# Side chains at a nanobody interface with a bacterial monooxygenase

The target is antibiotic biosynthesis monooxygenase from Epibacterium ulvae.

Target sequence: MVKEAAIISLFPVEEFFGELLTLIESMLDKTRTFEGCEQACLMRSDDPAEVVIFTLWSSAEAYQTYVDWRIESGGLLTVQGMIEQDIKIKSYQVVA

Starting nanobody, numbered sequentially rather than by an antibody scheme: EVQLVESGGGLVQAGGSLRLSCVASGIRLGGRASAWYRQPPGNERDWVATILLRSTRYADSVKGRFTVSRDNAKNTLYLQMNSLEPEDTATYYCWDYREMIWGQGTLVTVSS

Predicted starting complex, target first:
Amino acid sequence: MVKEAAIISLFPVEEFFGELLTLIESMLDKTRTFEGCEQACLMRSDDPAEVVIFTLWSSAEAYQTYVDWRIESGGLLTVQGMIEQDIKIKSYQVVA
Amino acid sequence: EVQLVESGGGLVQAGGSLRLSCVASGIRLGGRASAWYRQPPGNERDWVATILLRSTRYADSVKGRFTVSRDNAKNTLYLQMNSLEPEDTATYYCWDYREMIWGQGTLVTVSS
């Protein structure tokens, strides 16, 4: 099975940066319970402010099942009040 | 069990006002971020307002007309909606960022 990775970039409004990190950490607790989730990392960069989420999945199918579930629960729409730019999402097949 | 229950929706004429309430049980709303979202008929759910402690943010479409607030003693989140327009017609939901839960929604219909 080819593993799948996903990278999500969020661009927080400055005063909500800490609250966004707390929210995403809580979301990742749930993500880690999904079958096929192998890693979930929450990363930040300052100046410019950015929050990056990396997740690793045992297969593209496992990732898609999680994505479908997350969309049904409102997805990342729920972060709208804490960000100032559109969310960037991209997935990748793992080659090495 | 954690629940959020919205109320205060109804039919109102354009230019009118409504105050929505979201009563929380099983959690305390104080000290955390909460938000209002709305879903217009046949459309996606949209962000309306967020409150964290005393900081508030609003979608451009409602800024100056809507006010989000919280009463910690009543464990209730409010949305005061003034100068309502037909485009404000939607089901309004409260959202708790920490529990990641929605309420059941309350319908607001604004007639011209």

All structures and binding effects here are computed estimates that experiments would have to confirm.

## CDR2 and the neighboring loops

Problem: Does S55H/R57S bring about stronger predicted binding than that of the starting design, the initial template?

Solution: No, predicted binding weakens. In the template's CDR2, Ser55 only grazes target Phe16, while Arg57 lies against target Val13 and Phe16 and hydrogen-bonds to the Gly81 backbone. The mutant has no reliable modelled placement. Serine is probably too short to do arginine's work, though either replacement could be responsible.

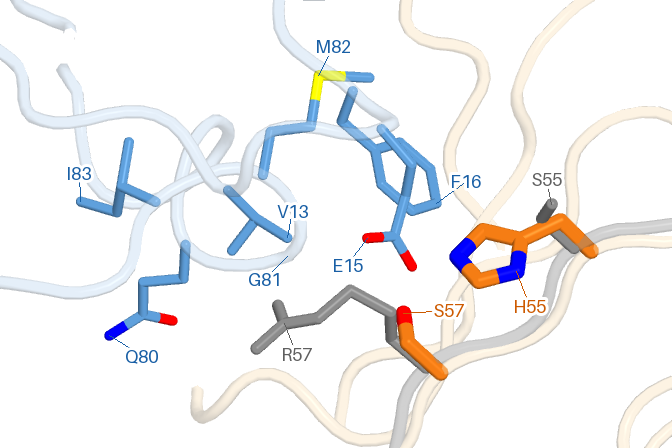
S55H/R57S overlaid on the template's pose near target Val13, Phe16 and Gly81, with old side chains gray, new ones orange and target residues blue. In every panel, a dashed line is a polar contact in that particular model; the discussion ignores those that don't recur across predictions.

Problem: What's the predicted binding verdict on R57S/Y97W?

Solution: Unfavorable: weaker binding is expected. Besides removing binder Arg57, this mutant enlarges Tyr97 in CDR3, which rests on target Met82. Its placement is uncertain, so the new contacts are unknown, but R57S is now common to two setbacks.

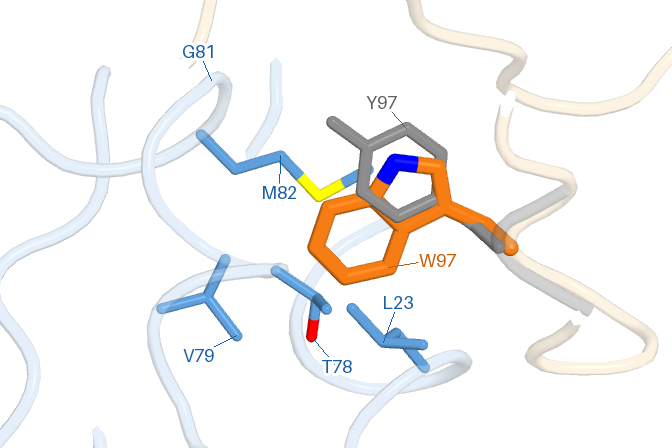
Y97W overlaid on the template's pose near target Leu23, Thr78 and Met82.

Problem: Were the binder to carry L52H, how would it fare relative to the template?

Solution: Likely better, and this mutant becomes the template. His52 in CDR2 touches target Phe16 and Glu19, as leucine did. Nearby, binder Arg32 gains a salt bridge to target Glu19 and contact with Thr22, while binder Tyr37 loses its hydrogen bond to target Thr78 and binder Met100 leaves target Ser26. A more polar neighbor may help the charged pair form.

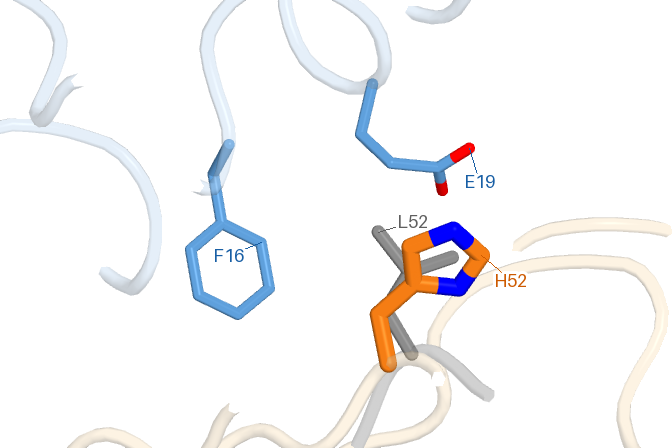
L52H beside target Phe16 and Glu19.

Problem: Is A33F/H52Y predicted to make this binder stickier?

Solution: No, far less sticky in the model, with no dependable pose. Ala33 in CDR1 sits against target Glu19 and hydrogen-bonds to it through its own backbone, and binder His52 meets the same glutamate. Two larger rings plausibly crowd this spot, though their effects cannot be separated.

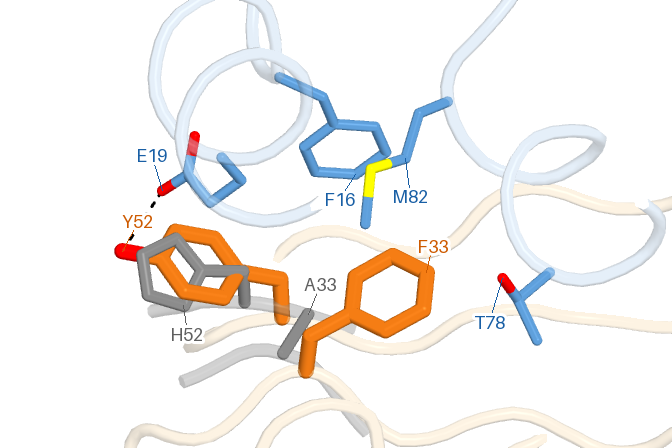
A33F/H52Y with target Phe16, Glu19 and Met82.

Problem: Does H52S/Y97L undermine what the template already does well?

Solution: No, it is predicted to keep pace, and the template stays. Binder Ser52 retains target Phe16 but lets go of Glu19, and binder Arg32 loses its salt bridge. Binder Leu97 gives up tyrosine's contacts with target Thr78 and Met82 and lies along helical Glu19, Thr22 and Leu23. Binder Trp95 picks up target Leu23 and Met82, and binder Tyr37 regains its bond to target Thr78, so gains and losses may cancel.

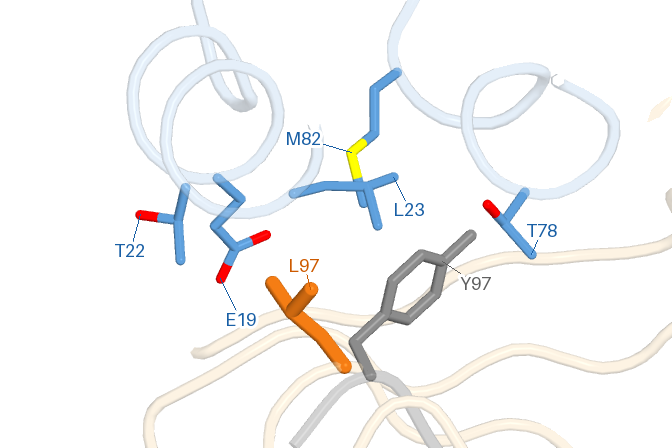
Y97L among target Glu19, Thr22, Leu23, Thr78 and Met82.

Problem: Does A33L bring about stronger predicted binding than the template's?

Solution: No, predicted binding weakens sharply, and no trustworthy pose emerges. This replacement isolates binder Ala33, whose methyl group and backbone both meet target Glu19. So close an approach probably leaves no room for a branched leucine.

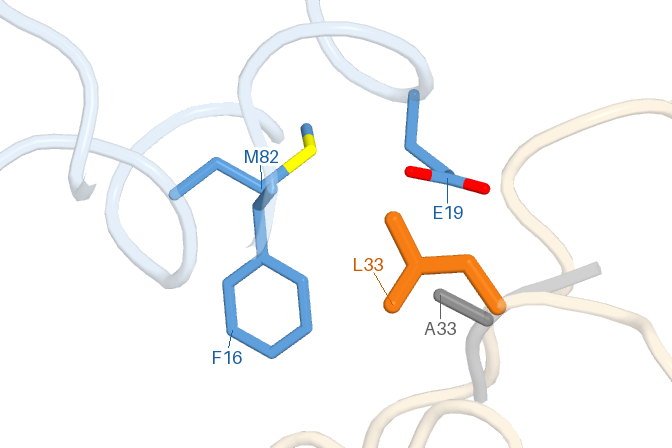
A33L with target Phe16, Glu19 and Met82.

## CDR3, CDR2 and the surfaces they face

Problem: What's the predicted binding verdict on R57V/Y97H?

Solution: Unfavorable: much weaker binding is expected. In this template, Arg57 hydrogen-bonds to the target backbone at Gly81 and Ile83, and binder Tyr97 does so at Thr78. The mutant cannot be placed with confidence. Valine's side chain offers no hydrogen bonds, a plausible cause, although histidine may contribute.

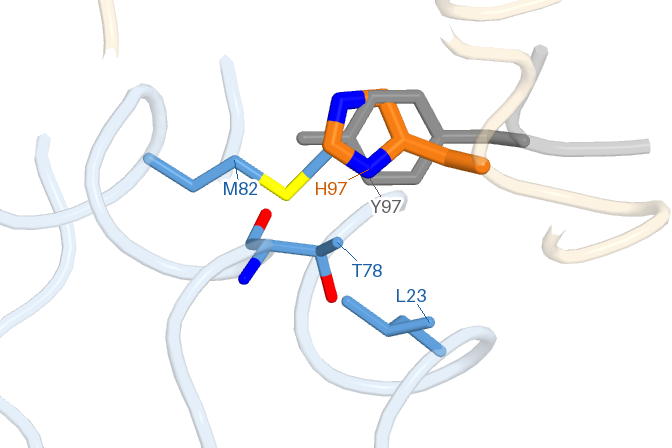
Y97H overlaid on the template's pose near target Leu23, Thr78 and Met82.

Problem: Were the binder to carry Y97N/M100Q, how would it fare relative to the template?

Solution: Likely far better, and both replacements are carried forward. Binder Asn97 trades tyrosine's contacts with target Leu23, Thr78 and Met82 for hydrogen bonds to the backbone and side chain of target Glu19. Binder Gln100 keeps methionine's contact with target Leu23 and adds a hydrogen bond to Ser26. Binder Trp95 now reaches target Leu23 and Met82, and binder Tyr37 again bonds to target Thr78. Those last shifts also accompany H52S/Y97L without net benefit, which suggests that the amides' bonds to the helix matter, though neither replacement earns the credit alone.

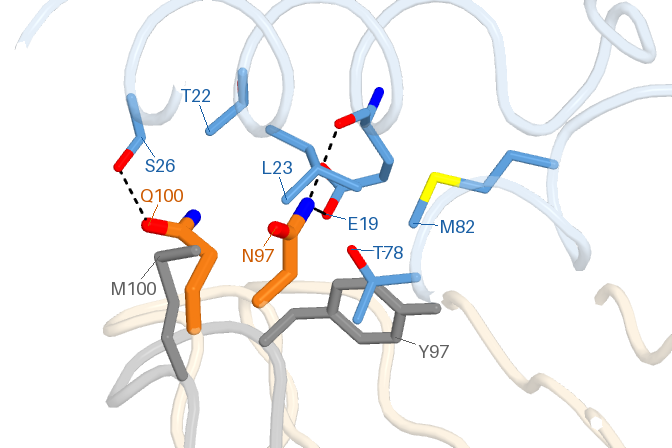
Y97N/M100Q with target Glu19, Leu23, Ser26, Thr78 and Met82.

Problem: Is R57K predicted to make this binder stickier?

Solution: No, much less sticky by prediction, with no settled pose. Lysine preserves the positive charge, so charge alone seems insufficient. The flat guanidinium of binder Arg57 can donate hydrogen bonds in several directions, which probably lets it bridge target Gly81 and Ile83 while the side chain lies against Val13 and Phe16.

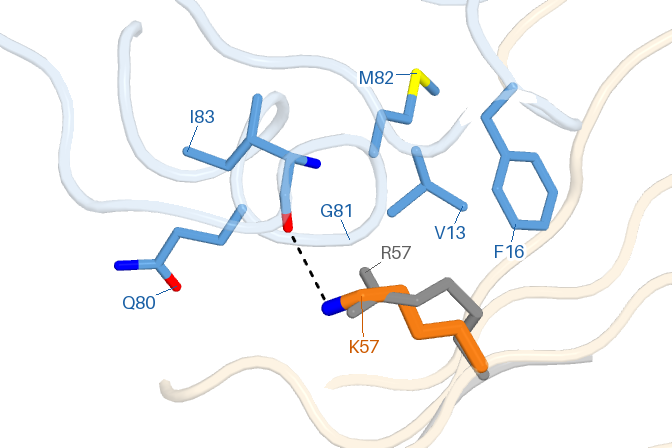
R57K near target Val13, Phe16, Gly81 and Ile83.

Problem: Does R54S/S55A undermine what the template already does well?

Solution: No, it builds on it, with better predicted binding, and becomes the template. Binder position 54 has no lasting target contact as arginine or serine, and binder Ala55 touches target Glu15 and Phe16 just as Ser55 did. The contacts do not explain this gain.

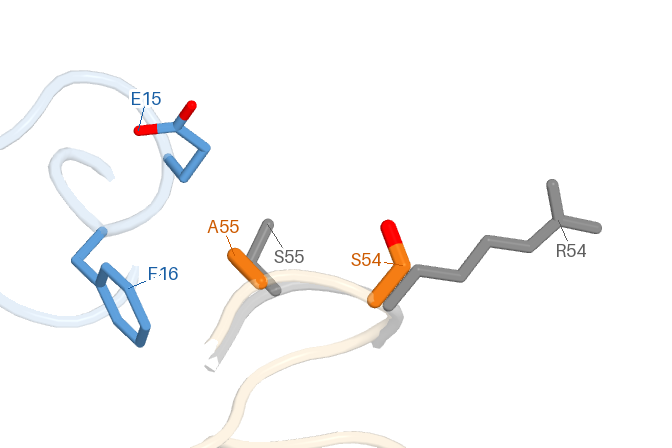
R54S/S55A beside target Glu15 and Phe16.

## Around target Glu19

Problem: Does R32P/R57P bring about stronger predicted binding than the template's?

Solution: No, predicted binding weakens greatly, and the pose is unresolved. Proline can supply neither binder Arg32's salt bridge to target Glu19 nor binder Arg57's bonds to the target backbone. Its rigid ring may also distort both binder loops.

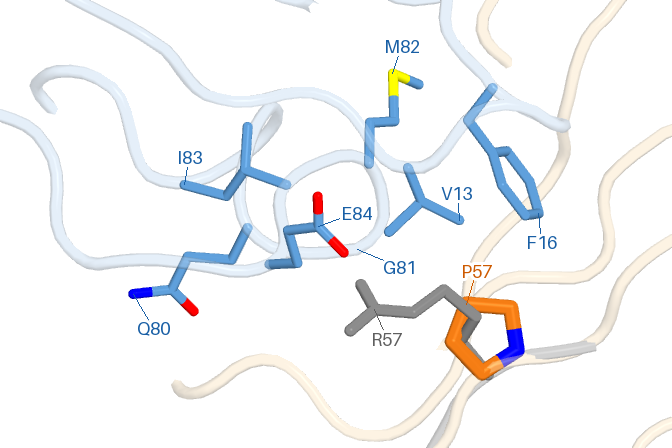
R57P overlaid on the template's pose near target Val13, Phe16, Gly81 and Ile83.

Problem: What's the predicted binding verdict on R32K/N97Y?

Solution: Unfavorable: far weaker computed binding. Binder Lys32 touches target Glu19 without the salt bridge. Binder Tyr97 returns to target Leu23, Thr78 and Met82, giving up asparagine's bonds to Glu19, while binder Trp95 loses target Leu23 and Met82. A new hydrogen bond from binder His52 to target Glu19 apparently cannot compensate, and both replacements may share the cost.

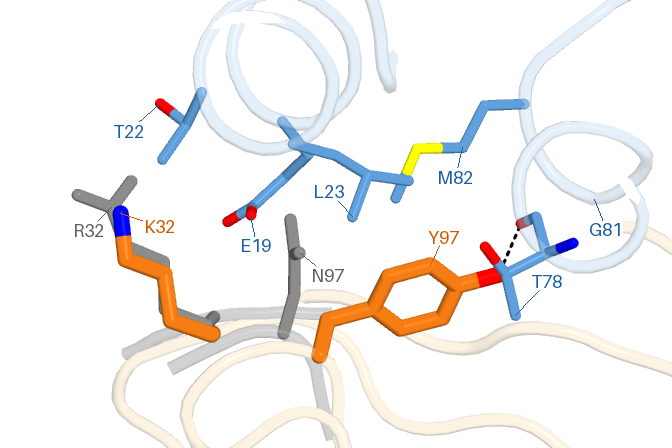
R32K/N97Y with target Glu19, Leu23, Thr78 and Met82.

Problem: Were the binder to carry A33S, how would it fare relative to the template?

Solution: Likely worse. Binder Ser33 keeps alanine's contacts and adds a hydrogen bond to target Glu19. Binder Arg32 gains contact with target Thr22, but binder Trp47 loses its backbone hydrogen bond to target Gln80. Together with A33L, this suggests a space so tight that even a hydroxyl shifts the fit. An added hydrogen bond need not be a net gain.

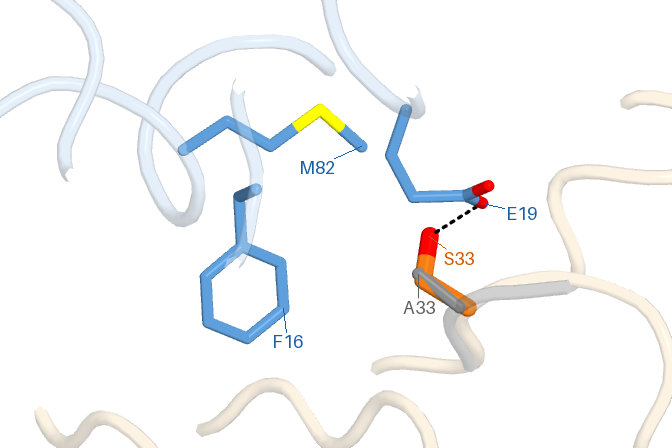
A33S with target Phe16, Glu19 and Met82.

## The target's loops and adjoining helix

Problem: Is R32Y/R57N predicted to make this binder stickier?

Solution: No, it is modelled as far less sticky. Binder Tyr32 touches target Glu19 but has no charge for a salt bridge. Binder Asn57 still bonds to the target's Gly81 backbone, yet loses Ile83, Val13 and Phe16, presumably for lack of reach. In the binder framework, Tyr37 and Trp102 both lose interactions with target Thr78, so the disturbance extends beyond the replaced pair.

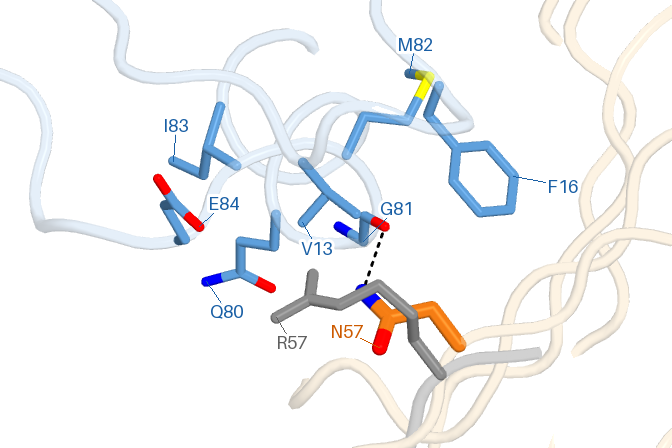
R57N near target Val13, Phe16, Gly81 and Ile83.

Problem: Does I51L/R57N undermine what the template already does well?

Solution: Yes, the prediction is that it undermines it severely. Binder Ile51 only brushes target Phe16, whereas binder Arg57 spans two target loops. With no reliable pose for the mutant, losing arginine is the likelier cause, although I51L is never tested alone.

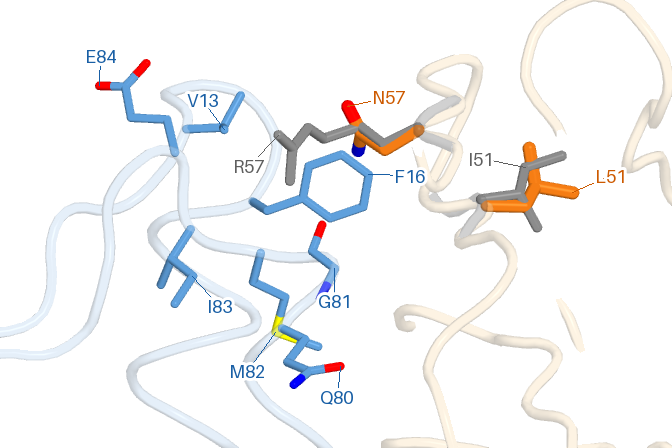
I51L/R57N overlaid on the template's pose near target Val13, Phe16, Gly81 and Ile83.

Problem: Does I51M/Q100F bring about stronger predicted binding than the template's?

Solution: No, predicted binding weakens. Binder Met51, like isoleucine, hardly reaches target Phe16. Binder Phe100 lies against target Leu23 and Ser26 but cannot make glutamine's hydrogen bond to the serine. That loss may explain the result, though an effect of Met51 on the binder's own shape remains possible.

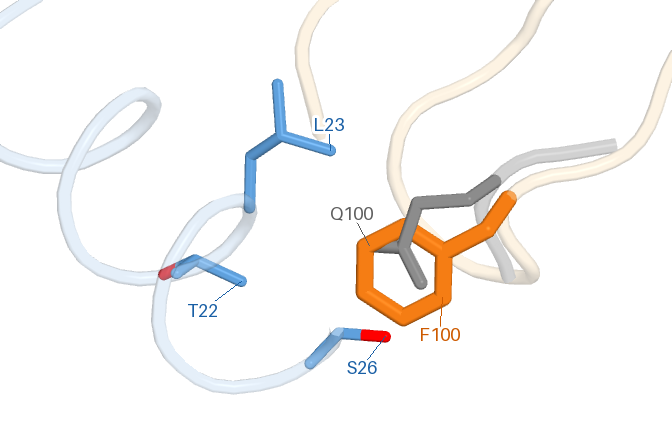
Q100F beside target Thr22, Leu23 and Ser26.

Problem: What's the predicted binding verdict on R57Y/N97W?

Solution: Unfavorable: much weaker binding is predicted, with no convincing placement. Bulky aromatics replace binder Arg57, which bonds to target Gly81 and Ile83, and binder Asn97, which bonds to target Glu19. Extra ring surface seems a poor substitute for those directed polar contacts.

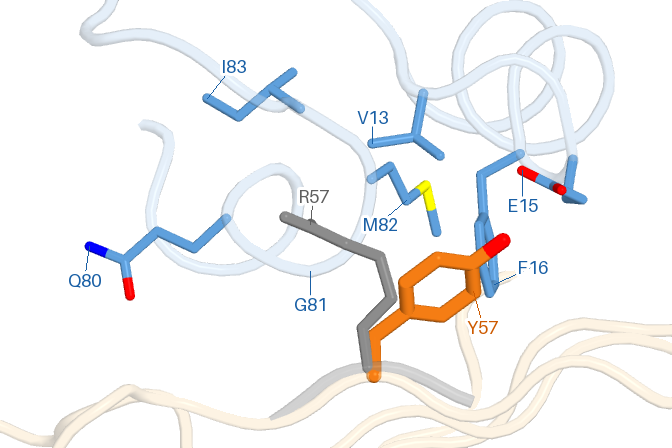
R57Y overlaid on the template's pose near target Val13, Phe16, Gly81 and Ile83.

## The whole interface

The best design carries L52H/R54S/S55A/Y97N/M100Q. It is predicted to bind far better than the start, and its interface is modelled with confidence.

Final sequence: EVQLVESGGGLVQAGGSLRLSCVASGIRLGGRASAWYRQPPGNERDWVATIHLSATRYADSVKGRFTVSRDNAKNTLYLQMNSLEPEDTATYYCWDNREQIWGQGTLVTVSS

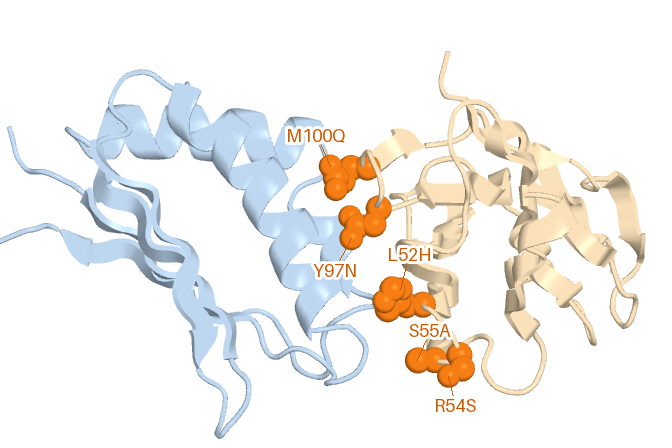
The final complex, with the target pale blue, the binder pale orange and side chains that differ from the start as orange spheres.

Along the target helix, the predictions favor a binder that surrounds Glu19 with complementary partners: Arg32 for a salt bridge, tiny Ala33 for a close backbone approach, His52 for polar packing and Asn97 for hydrogen bonds. Farther along, binder Gln100 suits both the nonpolar Leu23 and the hydroxyl of Ser26 on the target.

At the target's loops, they favor binder Arg57, which covers target Val13 and Phe16 and bonds to the backbone of Gly81 and Ile83. Small residues at binder positions 54 and 55 are favored as a pair, for unclear reasons. Binder Tyr37, Arg45, Trp47, Trp95 and Trp102 cover the target stretch from Leu77 to Met82, and binder Thr50 meets target Phe16, though none of these is varied.

The predictions argue against anything larger than alanine at binder position 33, and against replacing Arg57, even with lysine. With less certainty, since these replacements come only in pairs, they also disfavor losing binder Arg32 or exchanging the amides at positions 97 and 100 for aromatic rings.